Mutating a minibinder against a TonB C-terminal domain-containing protein

The target is a TonB C-terminal domain-containing protein from Chitinophagaceae.

Target sequence: MKTSTLLAALLLIFNLSTFARSSSEDKPVAAPKAALVAPAYRGGDRAHNAFRMEILNKMIRAAVQQQLPAGSYNVVLRFDVDSRGNVSNVQASSGNGFGLEEKAIELFRKSARWTPAQKGGQSIKASHSEHFRFEVM

Starting binder: GIVPKNAFLGKDFERAEKAKKSKSKALKKIIRKKIKLFNIYNMIKLYFEDKGIDDEELKEKIKDIFFDLYEKLDKKYDKYLAAQ

A model of the two together, with the target as the first chain:
């Protein structure tokens, strides 16, 4: 197979013209939000999405291999991030069955680092969640 | 082999659901493009696996192109959302 064909297919989907509806607004100065800052995946948005995609793809392959019924699956994990960024207490809050929750927990425990939650400039333990949603035909 | 109908990266499922209720055609268009892009990328990955393609340089280039495009759409979505 030719590499240019795959790249062309990928590129044909995009119209990346920037059509900003930028509005110039005179808003009151918002008070700084010194409340809770949620935990964040260390390495930024691309690293976070790459991790999500790895887990999602492994779950989809497991669903295909097990010939799960056609339908929509939404696996939800809740976990704690401590003040040092360590993940603990990974639990499923969804009930799709078919071993999906167990698989997601196993994969998610391999999570690298998180930036801990912040409150008033202090790192604190906080709960967080991740969703892994897919449909099977 | 079975191909998934749709998969949703990050919060894009919730964004798509919110966009159905939005009056902004731009937000709807952007989120639809993000979802299509991700699912086409997944189909390309499945194709590579199915055919045993082991060209790691090509796989990395396609992954980088996907993330570059996806992140541009993500920024565009945020820009249009902030303009609401």

All structures and binding outcomes here are computed predictions, and none comes from an assay.

V3W, F8L and Y47V, placed together in the starting binder, shift predicted binding sharply for the worse. In the parent, Phe8 on the binder's strand makes a backbone hydrogen bond with target Arg133 and packs against it, while Val3 grazes target Met137 and Tyr47 rests on target Met1. The mutant has no reliable pose, and the three effects cannot be separated.

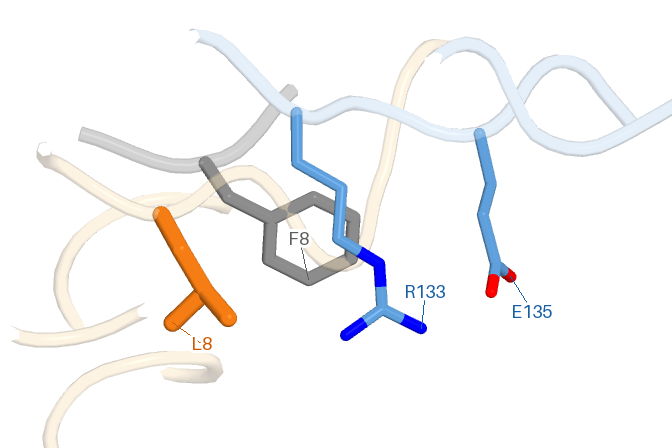
F8L beside target Arg133 and Glu135, with the old side chain gray, the new one orange and target residues blue. Dashes in these pictures mark polar contacts in a single prediction; the description keeps to bonds found in a majority of the models.

Applied to the same parent, I65W is predicted to be very detrimental to binding. Ile65, on the binder's third helix, only brushes target Leu7, Leu10 and Leu11. With tryptophan there, no convincing complex forms, possibly because the large ring lacks room.

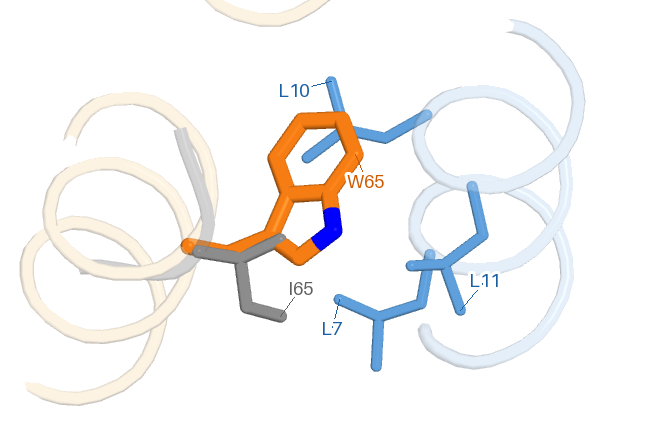
I65W laid onto the parent's pose, near target Leu7, Leu10 and Leu11.

If S24D and F66E were made, binding would probably be compromised. Neither parent residue touches the target consistently. Asp24 stays clear too, but the binder shifts so that its Glu66 lies against target Met53 and its Tyr41 loses that contact. A carboxylate is a poor partner for methionine, which may contribute, as may binder Lys11 approaching the like-charged target Arg52.

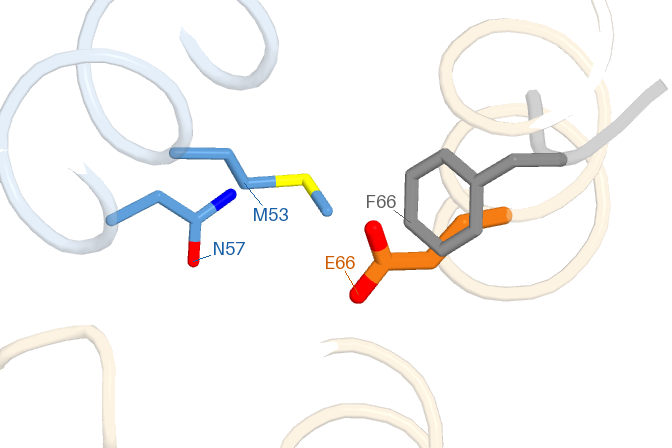
F66E with target Met53 and Asn57.

Were the binder to take on K76N, the expected result would be a large loss of binding. Lys76, on the third helix, hardly reaches target Phe19, yet the mutant cannot be placed with confidence. So faint a contact does not explain this, although asparagine's low helix propensity could matter.

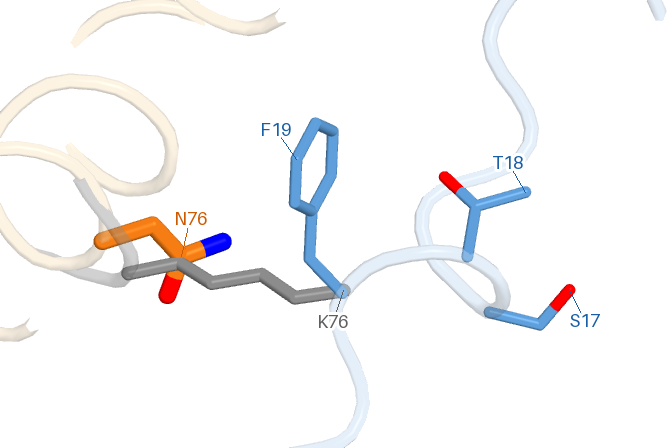
K76N with target Ser17, Thr18 and Phe19.

Putting L69F, E71Y and Y80K into the parent gives a strongly unfavorable shift in modelled binding. Along the third helix, Leu69 originally contacts target Phe14, Glu71 forms a salt bridge with target Arg46, and Tyr80 meets target Ala20. No dependable pose remains. Tyrosine cannot replace the salt bridge, but either of the other mutations could also be responsible.

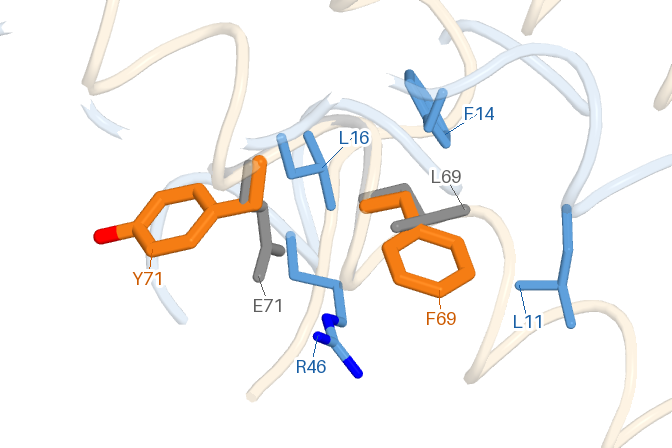
L69F and E71Y laid onto the parent's pose, with target Leu11, Phe14, Leu16 and Arg46.

The pair L46M and E71L is predicted to be highly detrimental. Binder Leu46 only skims target Arg61, whereas E71L removes the charge that pairs with target Arg46, and the mutant finds no settled position. This again hints that Glu71 matters, though it is never mutated alone.

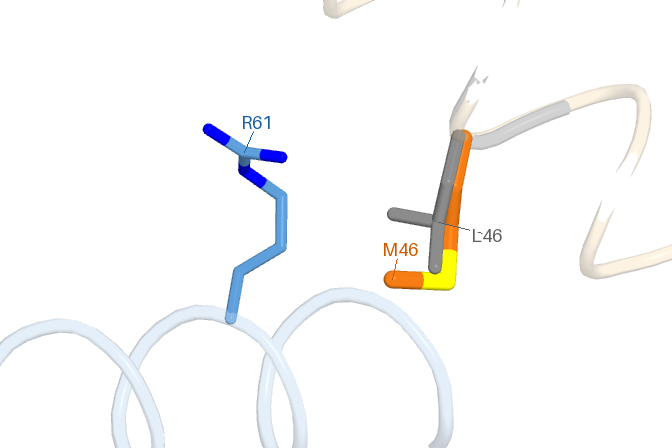
L46M laid onto the parent's pose, beside target Arg61.

If E14P were made, binding would probably be severely compromised. Glu14 sits in the binder's first helix, just within reach of target His131, and the mutant yields no trustworthy complex. Proline lacks a backbone amide hydrogen, so a disturbed helix seems a likelier cause than the loss of that light contact.

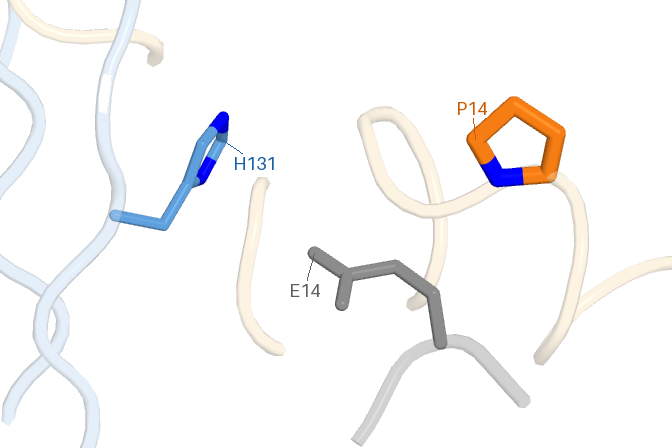
E14P laid onto the parent's pose, beside target His131.

With F8Y, F13K and Y70I, the predicted result is a loss of binding. The parent's Phe8 and Phe13 both lie against target Arg133, but neither replacement holds a steady contact. The binder adopts a different pose, in which position 70 goes from grazing target Asn49 to packing against target Met137. Putting lysine near an arginine may help dislodge the strand.

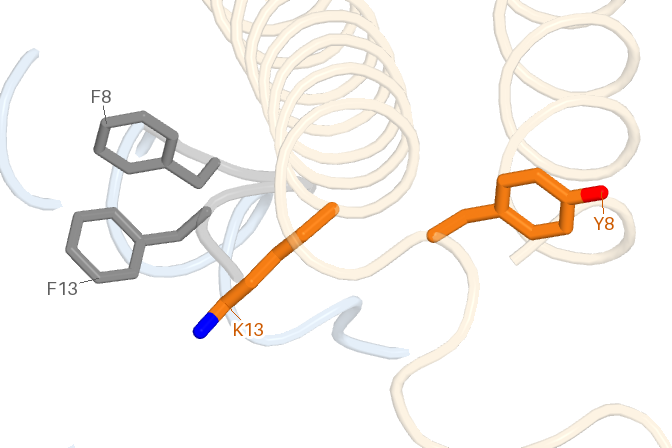
F8Y and F13K with the parent laid onto the new pose, where no target residue is close enough to draw.

F8Y, K18I and N42F, placed in the parent, shift predicted binding favorably. On the second helix, Asn42 scarcely meets target Asn57, whereas Phe42 packs against Asn57, Ile60 and Arg61 of the target helix. Tyr8 keeps the backbone bond to target Arg133, and position 18 has no steady contact either way. As the pose adjusts, binder Asp64 gains a salt bridge to target Arg46 and binder Phe66 reaches target Met53. The ring at 42 is a plausible contributor, though it is not tested alone. This mutant becomes the parent.

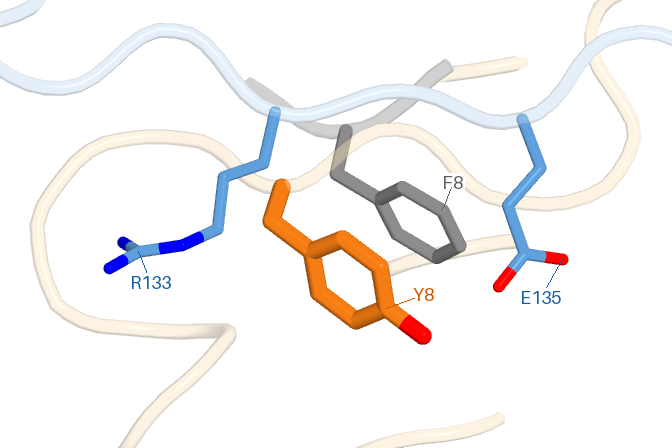
F8Y with target Arg133 and Glu135.

Applied to this new parent, K33T, L37Y and F67H are predicted to be very detrimental. Lys33 rests on target Phe19, Leu37 brushes target Leu16, and Phe67 covers target Arg46, Asn49 and Ala50. The mutant cannot be reliably positioned. The more polar histidine may suit that patch poorly, but the other mutations could matter as much.

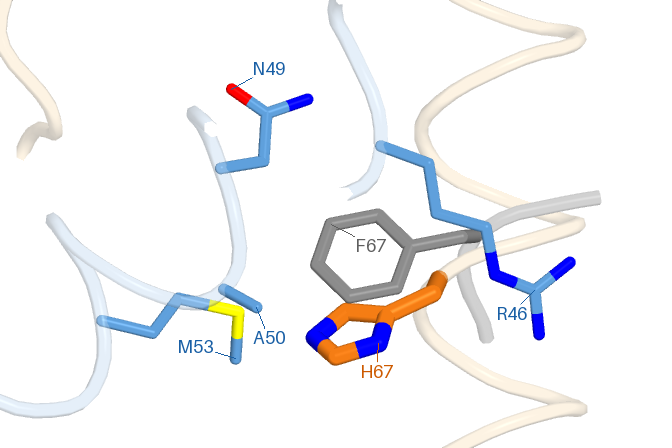
F67H with target Arg46, Asn49, Ala50 and Met53.

If L9F were made, binding would probably suffer. Leu9, in the loop after the binder's strand, contacts target Asn49, Arg52 and Met53. Phenylalanine keeps these and adds target Leu56 and Phe132, and binder Gly10 gains a backbone bond to target His131. However, binder Asn6 loses its backbone bond to target Glu135, and binder Glu14 its salt bridge to target Arg133. The bigger ring seems to gain local packing at the expense of pairing along the strand.

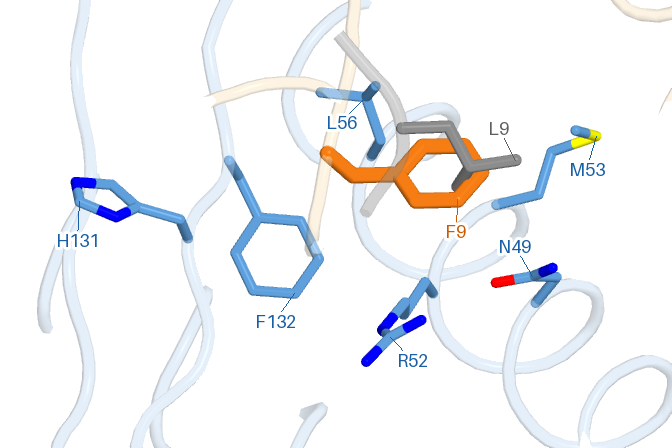
L9F among target Asn49, Arg52, Met53, Leu56, His131 and Phe132.

Were the binder to take on V3L and P4I, the expected result would be improved binding. Val3 has no steady contact in this parent, while Leu3 packs against target Met137 and hydrogen-bonds to its backbone. Ile4 keeps proline's contact with target Ile60 and adds target Val64, and binder Ile2 reaches target Gln67 and Val136 in the shifted pose. Replacing proline with a strand-favoring residue may let the pairing extend, though the credit belongs to the pair. Both mutations are carried forward.

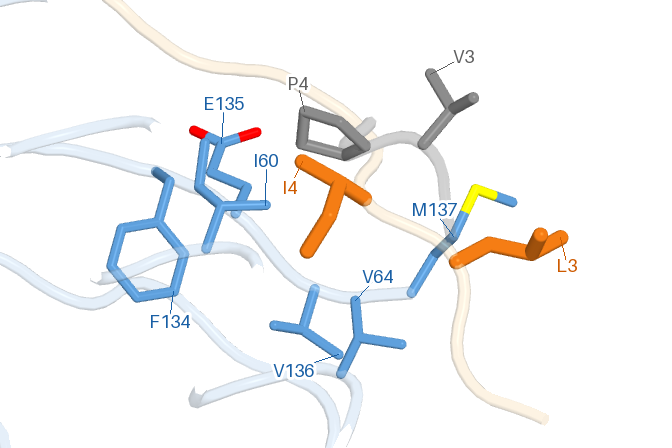
P4I and V3L with target Ile60, Val64 and Phe134 through Met137.

L9F and D68P, introduced into that parent, shift computed binding far in the unfavorable direction. Phe9 again adds target Phe132 while binder Asn6 loses its backbone bond to target Glu135. Asp68's salt bridge with target Arg46 gives way to a glancing proline contact within the third helix. The drop exceeds that for L9F alone, suggesting that proline adds harm, although the parents differ.

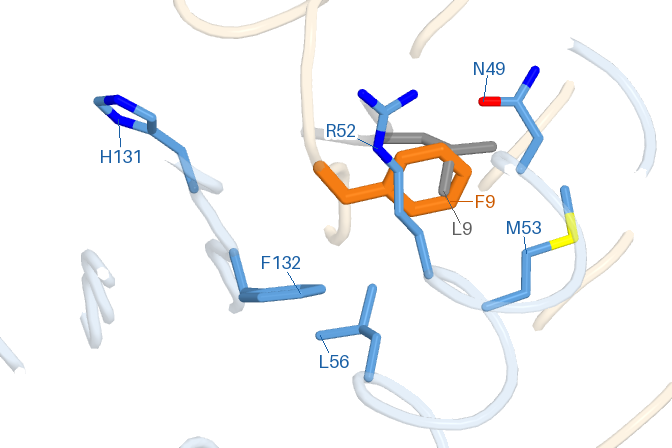
L9F with the parent laid onto the new pose, near target Asn49, Arg52, Met53 and Phe132.

Applied to this binder, N6R is predicted to be about neutral. Arg6 keeps the backbone bond to target Glu135 and swaps asparagine's additional hydrogen bond for a salt bridge. Any benefit may be offset by lost packing of binder Ile4 on target Val64 and binder Tyr8 on target Glu135. The parent keeps Asn6.

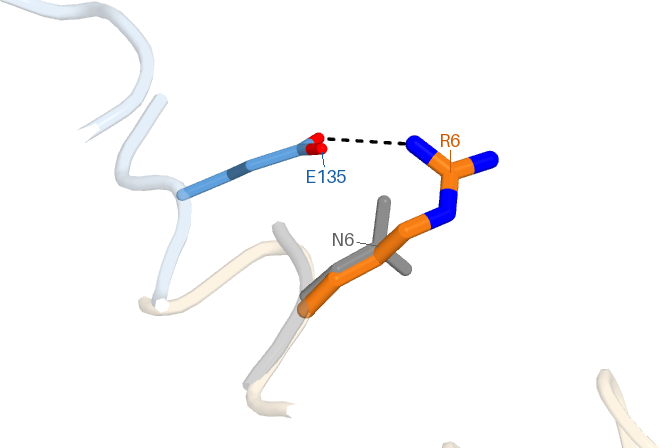
N6R beside target Glu135.

If F67L were made, binding would probably be essentially untouched. Leucine contacts target Arg46, Asn49, Ala50 and Met53, just as phenylalanine does in this parent. The position therefore seems content with a hydrophobic side chain that is not aromatic. Phe67 stays.

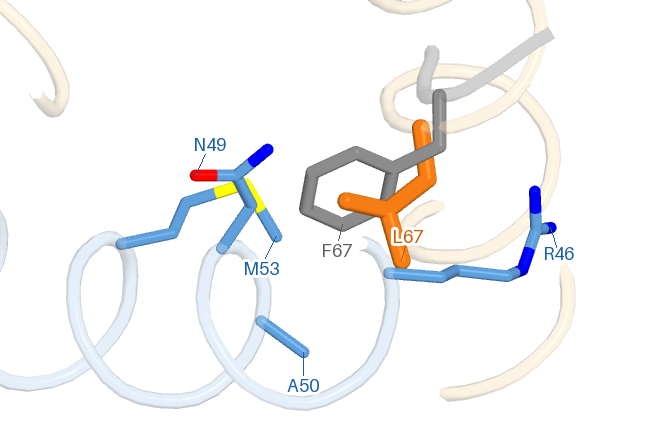
F67L with target Arg46, Asn49, Ala50 and Met53.

Were A7K, F13L and K63M adopted, the predicted result would be a large loss of binding. Ala7 lightly touches target Leu56, Ile60, Arg133 and Phe134. Lys7 presses on target Ile60, which binder Phe38 no longer contacts. Leu13 still meets target Arg133, while position 63 trades packing on target Met53 for a faint touch of target Ala50. A long, charged residue may fit badly in the mostly hydrophobic space around position 7, but that mutation is not isolated.

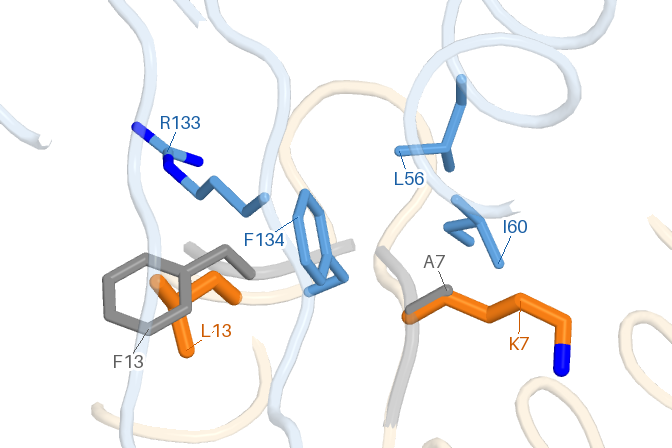
A7K and F13L with target Leu56, Ile60, Arg133 and Phe134.

K5R, L9K and E49M, placed in the parent, shift predicted binding steeply downward. Beforehand, Lys5 pairs with the backbone of target Glu135, Leu9 lies against target Asn49, Arg52 and Met53, and Glu49 forms a salt bridge with target Arg61. Afterward there is no credible pose. One possible cause is that Lys9 brings positive charge close to target Arg52.

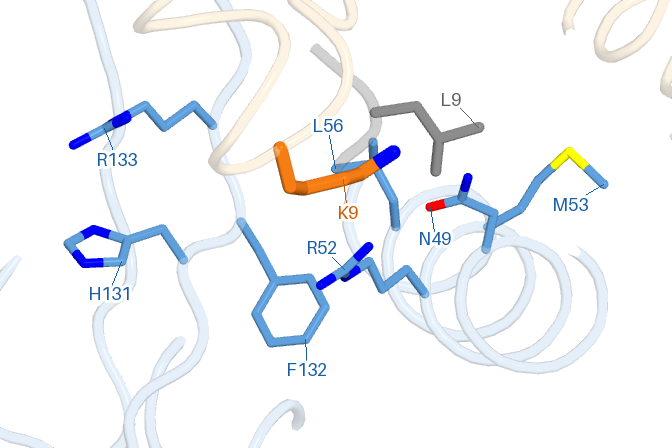
L9K laid onto the parent's pose, near target Asn49, Arg52, Met53 and Arg133.

On its own, E49Y is predicted to be beneficial for binding. Glu49, on the binder's second helix, gives up its salt bridge with target Arg61, and tyrosine packs against that arginine instead. Aromatic rings can lie favorably along arginine side chains, which may explain the gain. Elsewhere, binder Lys11 and Glu14 pick up contacts with target His131, while binder Phe38 loses target Ile60. Tyr49 joins the parent.

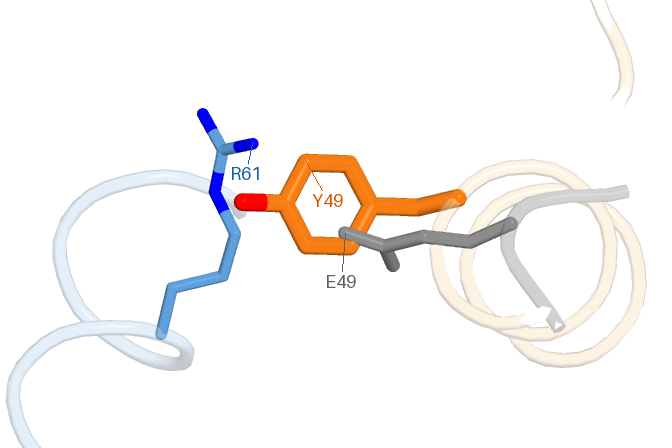
E49Y with the parent laid onto the new pose, beside target Arg61.

If L69K, Y80E and A83K were made, binding would probably be badly compromised. Leu69 packs against target Leu16 and lysine does not, while positions 80 and 83 have no lasting contact before or after. The pose shifts, separating binder Tyr8 from target Glu135 and binder Lys11 from target His131. Charging a hydrophobic contact is a reasonable suspect, though the other mutations may affect the binder's own helix.

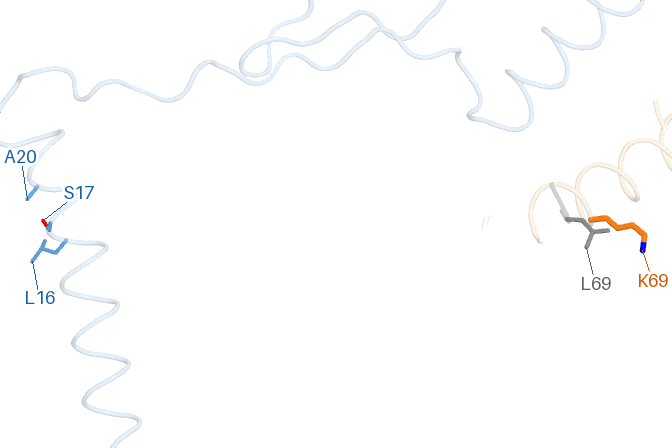
L69K with target Leu16, Ser17 and Ala20.

The best design overall carries V3L, P4I, F8Y, K18I, N42F and E49Y. It is predicted to bind far better than the starting binder, and its interface is modelled with confidence.

Final binder: GILIKNAYLGKDFERAEIAKKSKSKALKKIIRKKIKLFNIYFMIKLYFYDKGIDDEELKEKIKDIFFDLYEKLDKKYDKYLAAQ

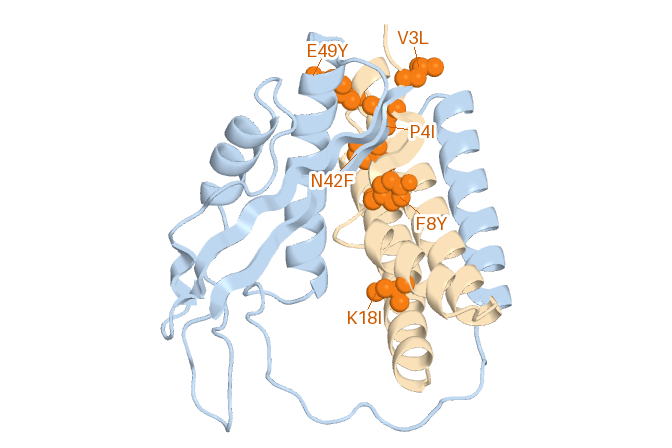
The whole final complex, with the target pale blue, the binder pale orange and side chains that differ from the start as orange spheres.

For this target, the predictions favor a binder strand that pairs with the target's own, through backbone bonds from Leu3, Lys5, Asn6 and Tyr8 to target Met137, Glu135 and Arg133. Hydrophobic residues suit binder positions 2 to 4, and position 6 accepts asparagine or arginine. The best design keeps a small Ala7 and an aromatic Phe13, and leucine does better than phenylalanine at position 9.

Along the target helix, the predictions favor aromatic or hydrophobic cover, with binder Phe38, Tyr41, Phe66 and either phenylalanine or leucine at 67 around target Met53, binder Phe42 on target Asn57 and Ile60, and binder Tyr49 on target Arg61. The binder's acidic Asp64, Asp68 and Glu71 meet target Arg46, and its aliphatic Leu37, Ile65, Leu69 and Leu73 hold the target's hydrophobic N-terminal helix.

The predictions argue against proline in the binder's helices, extra bulk at positions 9 and 65, and asparagine at 76. Less directly, since the evidence comes from combined mutations, they also discourage removing the acids around target Arg46 or putting charges at binder positions 7, 9, 13, 66 and 69.